Our target is the BRCT domain of Escherichia coli DNA ligase.

Here is its sequence: EIDSPFAGKTVVLTGSLSQMSRDDAKARLVELGAKVAGSVSKKTDLVIAGEAAGSKLAKAQELGIEVIDEAEMLRLLGS

And here is the starting antibody Fv, each chain numbered sequentially: VH: QVQLQESGPGLVKPSETLSLTCTVSGFSGTDYLDHWVRQAPGKGLEWLGVIDSEGDTYYNTPFTSRLTISVDTSKNQFSLKLSSVTAADTAVYYCARLEDPESYHWGQGTLVTVSS VL: EIVLTQSPDFQSVTPKEKVTITCRASQSVSYYLHWYQQKPDQSPKLLIKHANKLESGIPSRFSGSGSGTDFTLTINSLEAEDAATYYCQQTYGSILTFGQGTKLEIK

Backbone model:
Amino acid sequence: EIDSPFAGKTVVLTGSLSQMSRDDAKARLVELGAKVAGSVSKKTDLVIAGEAAGSKLAKAQELGIEVIDEAEMLRLLGS
Amino acid sequence: QVQLQESGPGLVKPSETLSLTCTVSGFSGTDYLDHWVRQAPGKGLEWLGVIDSEGDTYYNTPFTSRLTISVDTSKNQFSLKLSSVTAADTAVYYCARLEDPESYHWGQGTLVTVSS
Amino acid sequence: EIVLTQSPDFQSVTPKEKVTITCRASQSVSYYLHWYQQKPDQSPKLLIKHANKLESGIPSRFSGSGSGTDFTLTINSLEAEDAATYYCQQTYGSILTFGQGTKLEIK
């Protein structure tokens, strides 16, 4: 069992990241107990949006899913 | 090292479909965002839309009914189709690729003229 | 839609002067603001990414600053080849937008 802000959450990454690759970010999120998914659905708990995030960001906003940017993701990854 | 080249007809008749392909060469990662941007003569830059490497698209609001962007990952190409064109669609069309972590590459641009 | 408003639209400048161009966003774009240079008949060329990171191969006389809604491109000691149109661009929103452009001419 993992005590992290991501534990047990279904997370979608979208857009381009500037500080690390999406593959590296996915690996860190999985280490912290997240399930990283490729598409946004009603079961998605969190969307992490880099720049130019496109349709997945728009869908997250339509469904009322929490969205954070790369800076907030990095802050939470460091905690 | 990564190079983008637009190709397609330079002249398109009104009411027809403008069709362009961007071919990407050189080293490229597996996560990227492909964009189309245009610039009418004497005007500023206008973003048209994006497609990701999974095929998900998002288009600028005025173009949602006329624009289709597609990707062929096996050929390292992405394409633009703009239907029902008018003289207002005359522009230089640029393709661009944003690679992860942030590296932007632009094509040289190709002029498309809409005229009878 | 996030509107980017540049100032000035046009500036005629003397070589070796310091030039400042501003870009104001209608809402916060964090640091996802980029600056491009475009010369006639050429594609846009990236100068500054993420507000203040100089792109490789760009002369150090170019710099950027700002975050949120207010951004500045600075050219220290302008050179003749810097005559061009400059655009800011945001990539924070789902729809990307450009500023209207700032044309610099050399006196």

All the structures and binding effects that follow are computed predictions, not measurements.

We begin with heavy D56N, in CDR-H2. This variant shows improved predicted binding to the target. Heavy Asp56 forms a salt bridge with target Lys56, whereas the asparagine only grazes that lysine and target Ser55. Why would giving up a salt bridge help? Heavy Asp52 and Glu54 already pair with the same lysine, so perhaps removing a charge relieves a crowded acidic cluster. Elsewhere, light Ser30 and Tyr31 gain hydrogen bonds to the target. This design becomes our baseline, the one we build on and compare against.

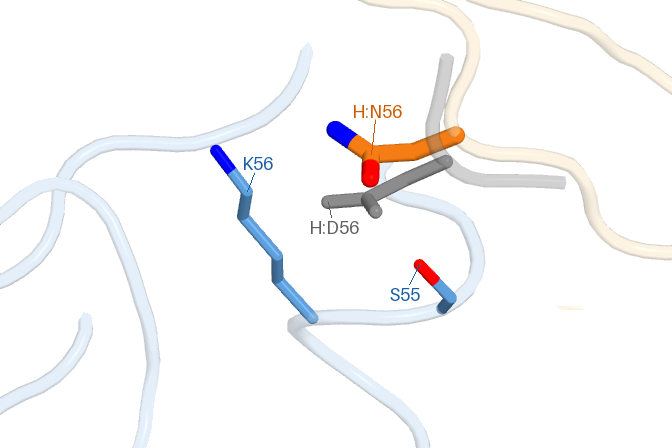
Heavy D56N is shown with the old side chain in gray, the new one in orange, and target Ser55 and Lys56 in blue. Throughout, dashed lines are the polar contacts of just the one model drawn; the description keeps to bonds found in a majority of the models.

Next come heavy D31Y and light S94A together. Predicted affinity turns out slightly higher. Heavy Asp31 forms a salt bridge with target Arg22, but also sits near the like charge of target Asp23. Tyrosine lies against the arginine and hydrogen-bonds to it, presumably without that repulsion. Light Ala94 still touches target Gly54, though the serine's hydrogen bonds to the target backbone are gone. We cannot divide the credit, and both mutations go forward.

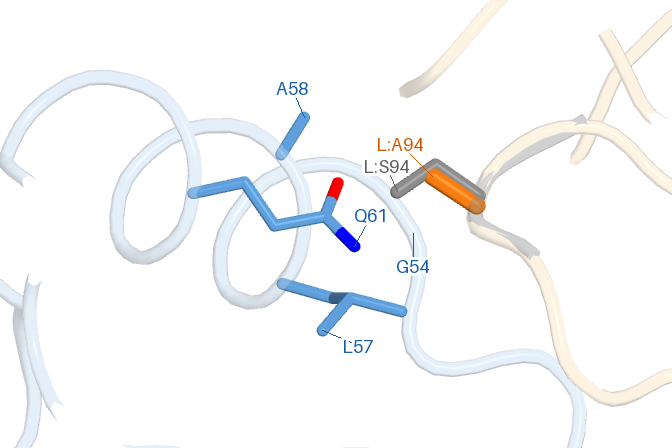
Light S94A is shown with target Gly54, Leu57, Ala58 and Gln61.

Carrying heavy Y31E and light L96F, the binder is severely impaired in predicted binding relative to the baseline. Heavy Tyr31 had engaged target Arg22, and light Leu96 had rested on target Ala52. The new complex cannot be modelled reliably, so we have no contacts to explain the loss or assign blame. The baseline stands.

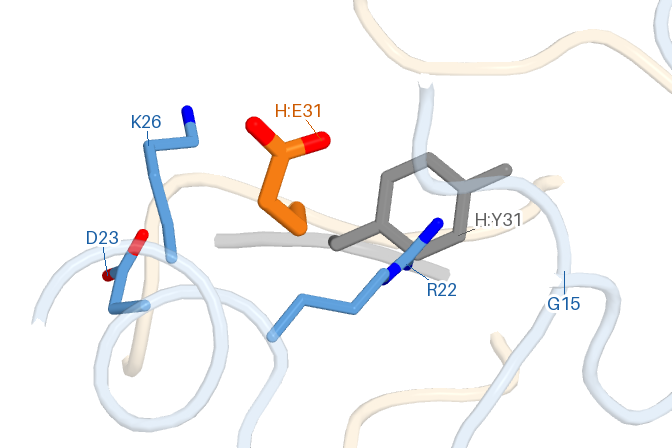
Heavy Y31E is shown with target Gly15, Arg22, Asp23 and Lys26.

Now to CDR-H3, where the heavy D100K variant shows reduced binding in the model. The aspartate hydrogen-bonds to the backbone of target Leu17 and Arg22. A carboxylate is well suited to accepting bonds from backbone amides. Lysine cannot do that, and it brings a positive charge close to target Arg22, so both effects probably contribute. We keep the aspartate.

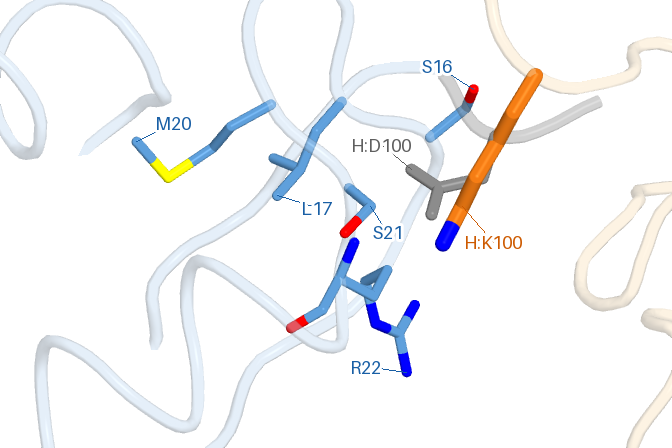
Heavy D100K is shown with target Leu17, Ser21 and Arg22.

Following heavy N56W and light Y32I, computed affinity turns out lower. The tryptophan settles against target Ser55 and Lys56, which the asparagine hardly reaches. In CDR-L1, isoleucine retains the tyrosine's contact with target Glu51 but loses target Asp69. Either mutation could be responsible, and neither is kept.

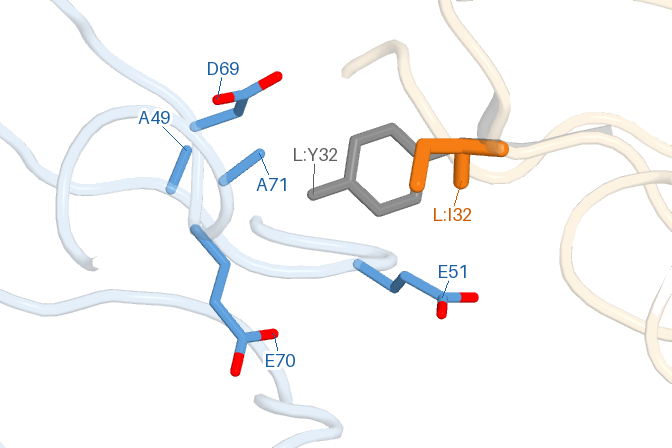
Light Y32I is shown with target Ala49, Glu51 and Asp69.

With heavy L33T and P101G, the binder is predicted to improve on the baseline. Heavy Leu33 had packed against target Gly15 and Ser16. The smaller threonine makes little contact, and heavy Tyr31 takes over that surface, hydrogen-bonding to the backbone of target Gly15. Meanwhile, heavy Gly101 trades the proline's contacts with target Ser18, Met20 and Ser21 for a main-chain hydrogen bond with target Leu17. Proline has no amide hydrogen to donate, so replacing it plausibly allows this bond. The pair enters the baseline, with their separate contributions unknown.

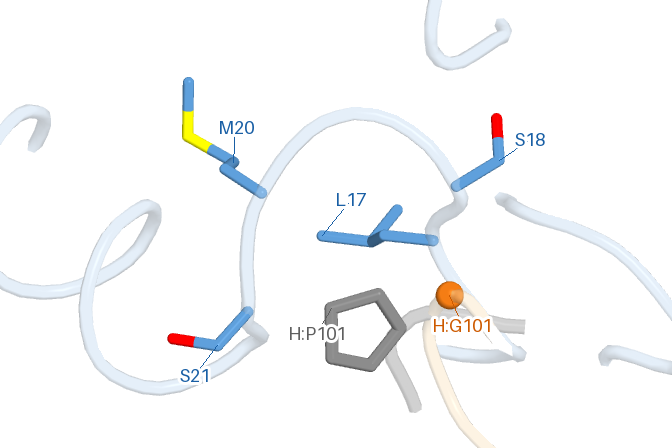
Heavy P101G is shown with target Leu17, Ser18, Met20 and Ser21.

At the same position, the heavy G101F variant shows improved predicted binding. Phenylalanine preserves the main-chain bond with target Leu17 and lays its side chain across target Gln19, Met20 and Ser21. Nothing else changes in the contacts, so the added packing is the likely reason. We carry it forward.

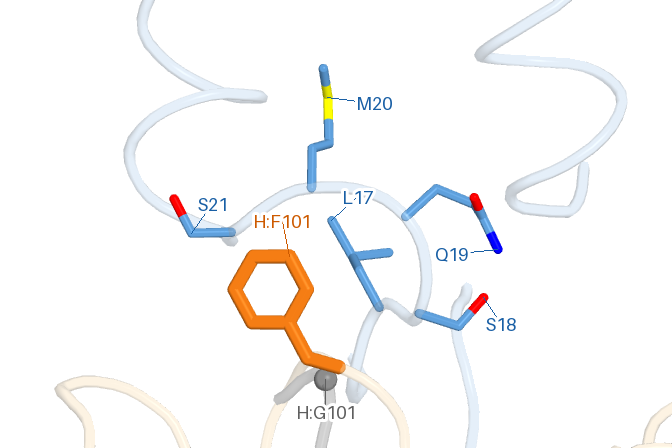
Heavy G101F is shown with the target stretch from Leu17 to Ser21.

After heavy E54D and light K53T, modelled affinity comes out lower. Heavy Glu54 forms salt bridges with target Arg22 and Lys56, while the shorter aspartate only brushes the lysine. Light Lys53, in CDR-L2, has a marginal contact with target Gln19, and threonine has no lasting one. We set this design aside.

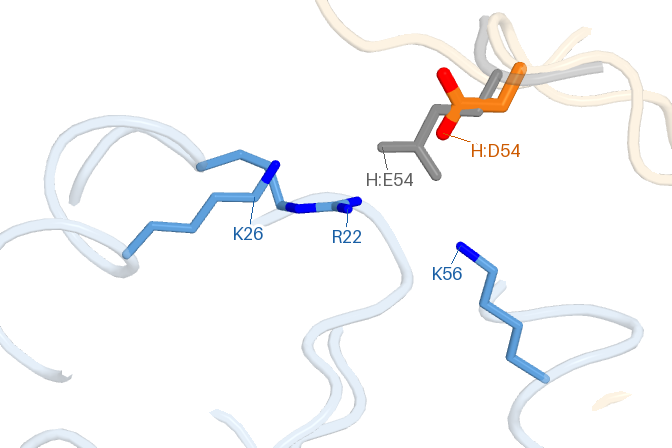
Heavy E54D is shown with target Arg22, Lys26 and Lys56.

Carrying heavy E54D alone, the binder is also impaired in predicted binding, so the light mutation is not needed for a loss. The salt bridges again disappear, leaving only a glancing contact with target Arg22. Aspartate has the same charge as glutamate but one methylene fewer, which suggests that reach matters here. Glutamate stays.

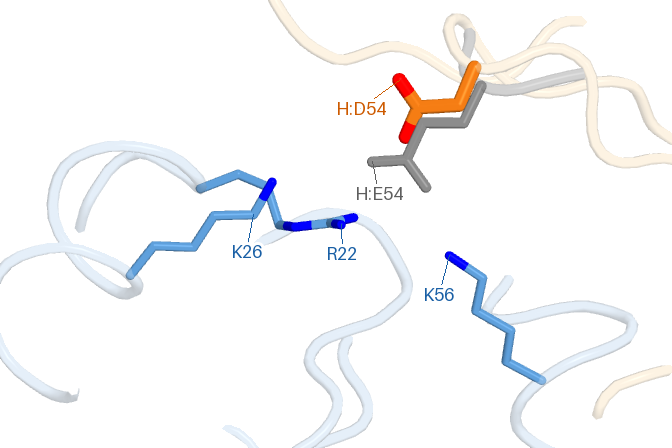
Heavy E54D, on its own, is shown with target Arg22, Lys26 and Lys56.

The heavy S103P variant shows reduced computed binding. Neither serine nor proline makes a steady contact with the target, so the effect is presumably indirect, with proline constraining the shape of CDR-H3. Consistent with that, heavy Asp100 loses its hydrogen bond to the backbone of target Arg22. Heavy Glu54 also lets go of that arginine. We retain the serine.

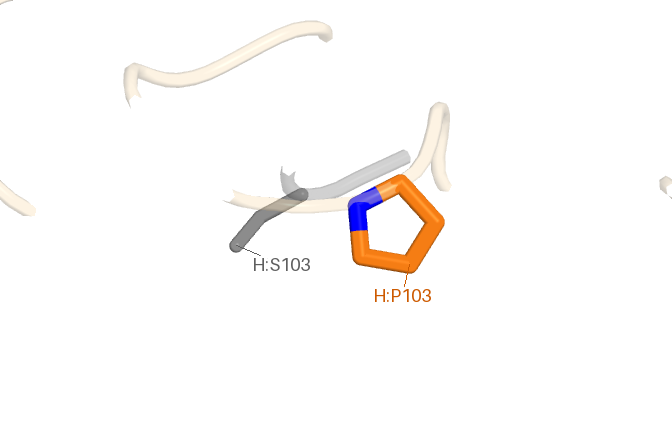
Heavy S103P is shown, with no target residue near enough to draw.

Back in CDR-H1, predicted affinity following heavy Y31Q turns out lower. Glutamine still contacts target Arg22, but it gives up the tyrosine's packing on target Gly15 and Ser16 and the hydrogen bond to that glycine's backbone. The salt bridge from heavy Glu54 to target Arg22 goes too. The aromatic ring seems to span this patch in a way glutamine does not, and it remains in the baseline.

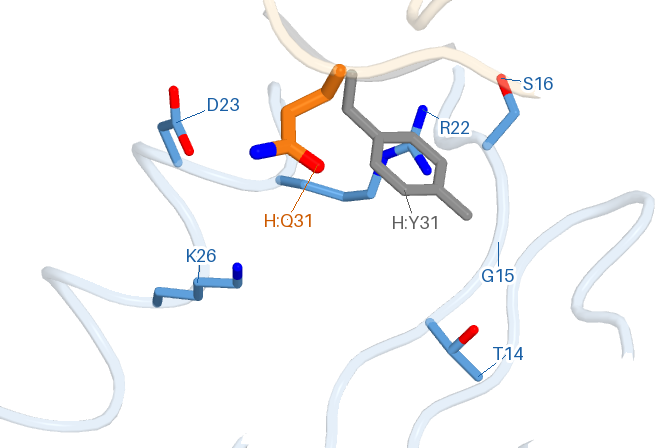
Heavy Y31Q is shown with target Gly15, Ser16 and Arg22.

With heavy T57H, the binder is essentially unchanged in predicted binding. Both side chains merely skim target Ser55 from CDR-H2. Notice that heavy Tyr104 loses a hydrogen bond to target Glu51 here, so that loss need not signal a poorer design. With no clear gain, the baseline stays as it is.

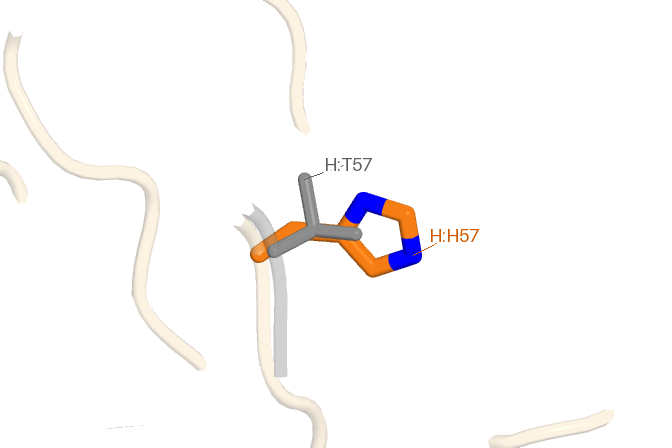
Heavy T57H is shown, with no target residue within drawing range.

The heavy F101I variant shows about the same modelled binding as the baseline. Isoleucine keeps the main-chain bond with target Leu17 and the packing on target Met20, but not the contacts with target Gln19 and Ser21. A hydrophobic side chain against the methionine may therefore be enough, aromatic or not. We continue with phenylalanine.

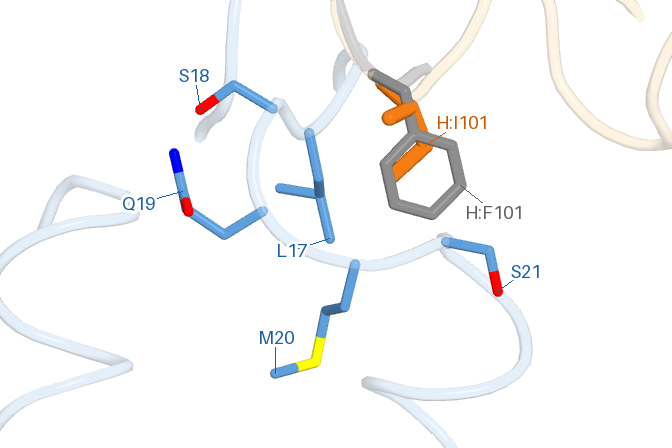
Heavy F101I is shown with target Leu17, Gln19, Met20 and Ser21.

Predicted affinity following light Y32K turns out far lower. You might expect a lysine to suit the nearby target Glu51, yet it forms no salt bridge. It touches the glutamate, as the tyrosine does, and adds a hydrogen bond to the backbone of target Ala49. Heavy Glu102 now sits near the like charge of target Glu51, which may hurt, but the contacts do not fully explain so large a drop. The tyrosine is kept.

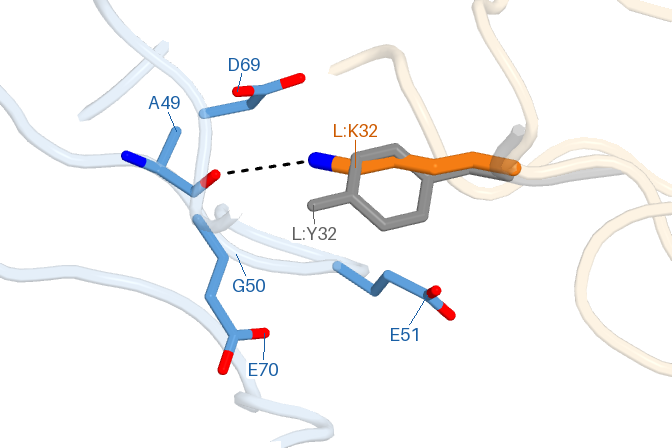
Light Y32K is shown with target Ala49, Gly50 and Glu51.

Carrying heavy L98S and D100M, the binder is greatly impaired in computed binding. Heavy Leu98 rests on target Ser16 and Glu51, and serine retains only a trace of the former contact. Methionine lies along target Leu17, Met20 and Ser21, but lacks the aspartate's hydrogen bonds to the target backbone. Heavy Phe101 loses its main-chain bond as well. The loop's anchoring appears to come undone, though we cannot pin that on either mutation. Both are dropped.

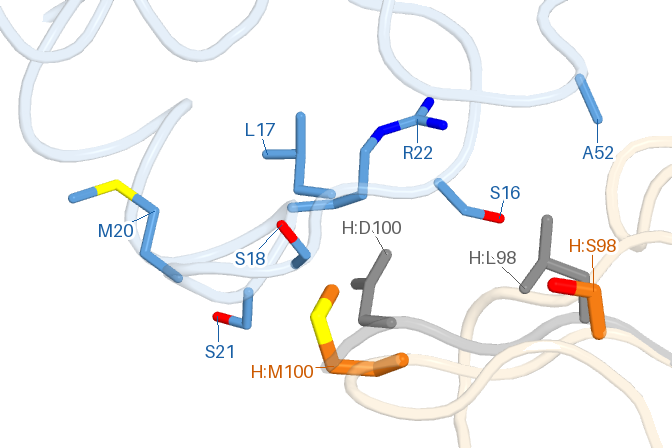
Heavy D100M and L98S are shown with target Ser16, Leu17, Met20, Ser21 and Arg22.

The light H34E variant shows sharply reduced predicted binding. This CDR-L1 histidine hydrogen-bonds to target Glu51, and the mutation replaces that partner with another negative charge. Light Lys49 gains a salt bridge to the target glutamate, but apparently cannot offset the repulsion and the lost bond. We keep the histidine.

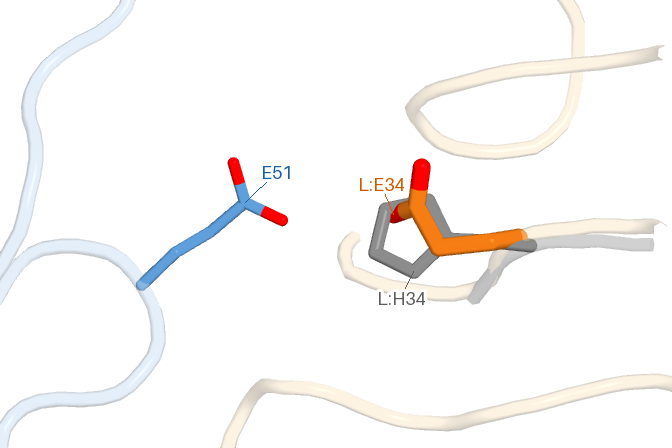
Light H34E is shown with target Glu51.

After heavy Y31R, expected affinity is lower. Arginine forms a salt bridge with target Asp23, but it also lies against the positive target Arg22 and abandons the tyrosine's contacts with target Gly15 and Ser16. As with glutamine, heavy Glu54 loses its bridge to target Arg22. The new ion pair seems a poor trade, and the baseline holds.

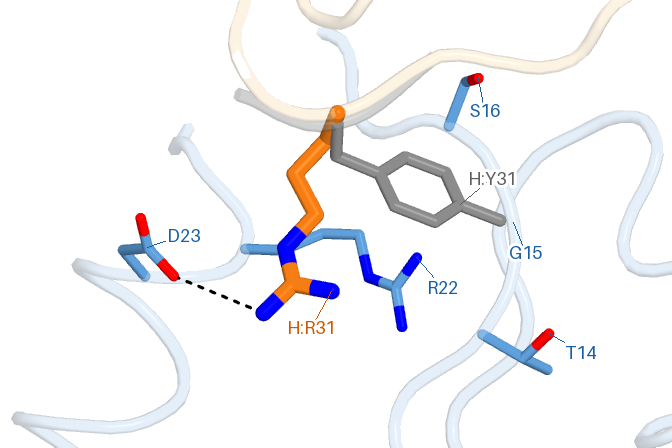
Heavy Y31R is shown with target Gly15, Ser16, Arg22 and Asp23.

With light Y31R and T91A, the binder is about level with the baseline in predicted binding. Light Tyr31 is only on the fringe of the interface, and arginine finds no steady partner there. In CDR-L3, alanine loses the threonine's hydrogen bond to target Glu51, but still packs against it and keeps the main-chain bond with target Ala52. The hydroxyl may be dispensable, unless the mutations offset each other. Neither is adopted.

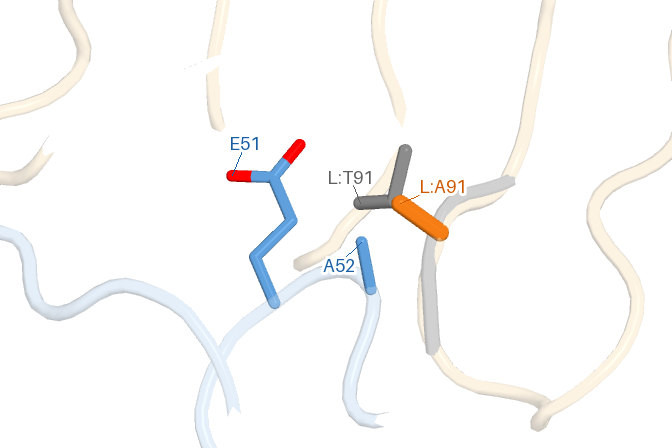
Light T91A is shown with target Glu51 and Ala52.

So the best design is the baseline we reached with heavy G101F. Relative to the start, it carries heavy D31Y, L33T, D56N and P101F, along with light S94A. It is predicted to bind far better, and its interface is modelled with confidence.

Here is its sequence: VH: QVQLQESGPGLVKPSETLSLTCTVSGFSGTYYTDHWVRQAPGKGLEWLGVIDSEGNTYYNTPFTSRLTISVDTSKNQFSLKLSSVTAADTAVYYCARLEDFESYHWGQGTLVTVSS VL: EIVLTQSPDFQSVTPKEKVTITCRASQSVSYYLHWYQQKPDQSPKLLIKHANKLESGIPSRFSGSGSGTDFTLTINSLEAEDAATYYCQQTYGAILTFGQGTKLEIK

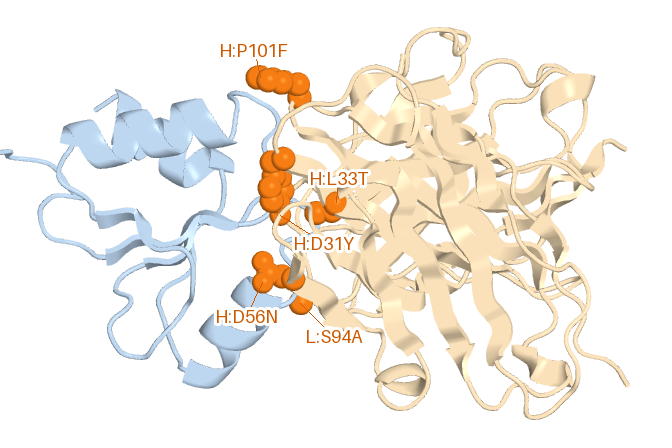
The whole final complex is shown with the target in pale blue, the binder in pale orange, and the side chains that differ from the start as orange spheres.

What, then, does this target want from a binder? Along its stretch from Gly15 to Arg22, the predictions favor backbone hydrogen bonds with packing around them. That means tyrosine at heavy 31, aspartate at heavy 100, and a hydrophobic residue with a free backbone amide, such as phenylalanine or isoleucine, at heavy 101, with heavy Leu98 packing alongside. For target Arg22 and Lys56, they favor the reach of glutamate at heavy 54, and neutral asparagine over another acid at heavy 56. Around target Glu51, they favor light Tyr32 and a hydrogen-bonding partner in light His34. Light His50 also bonds to that glutamate, while the main chain at light 91 holds target Ala52.

The predictions argue against putting a positive charge beside target Arg22 or a negative one beside target Glu51, and against lysine at light 32, a shortened acid at heavy 54 and proline at heavy 103. Above all, they favor added packing when it leaves the hydrogen bonds to the target's backbone intact.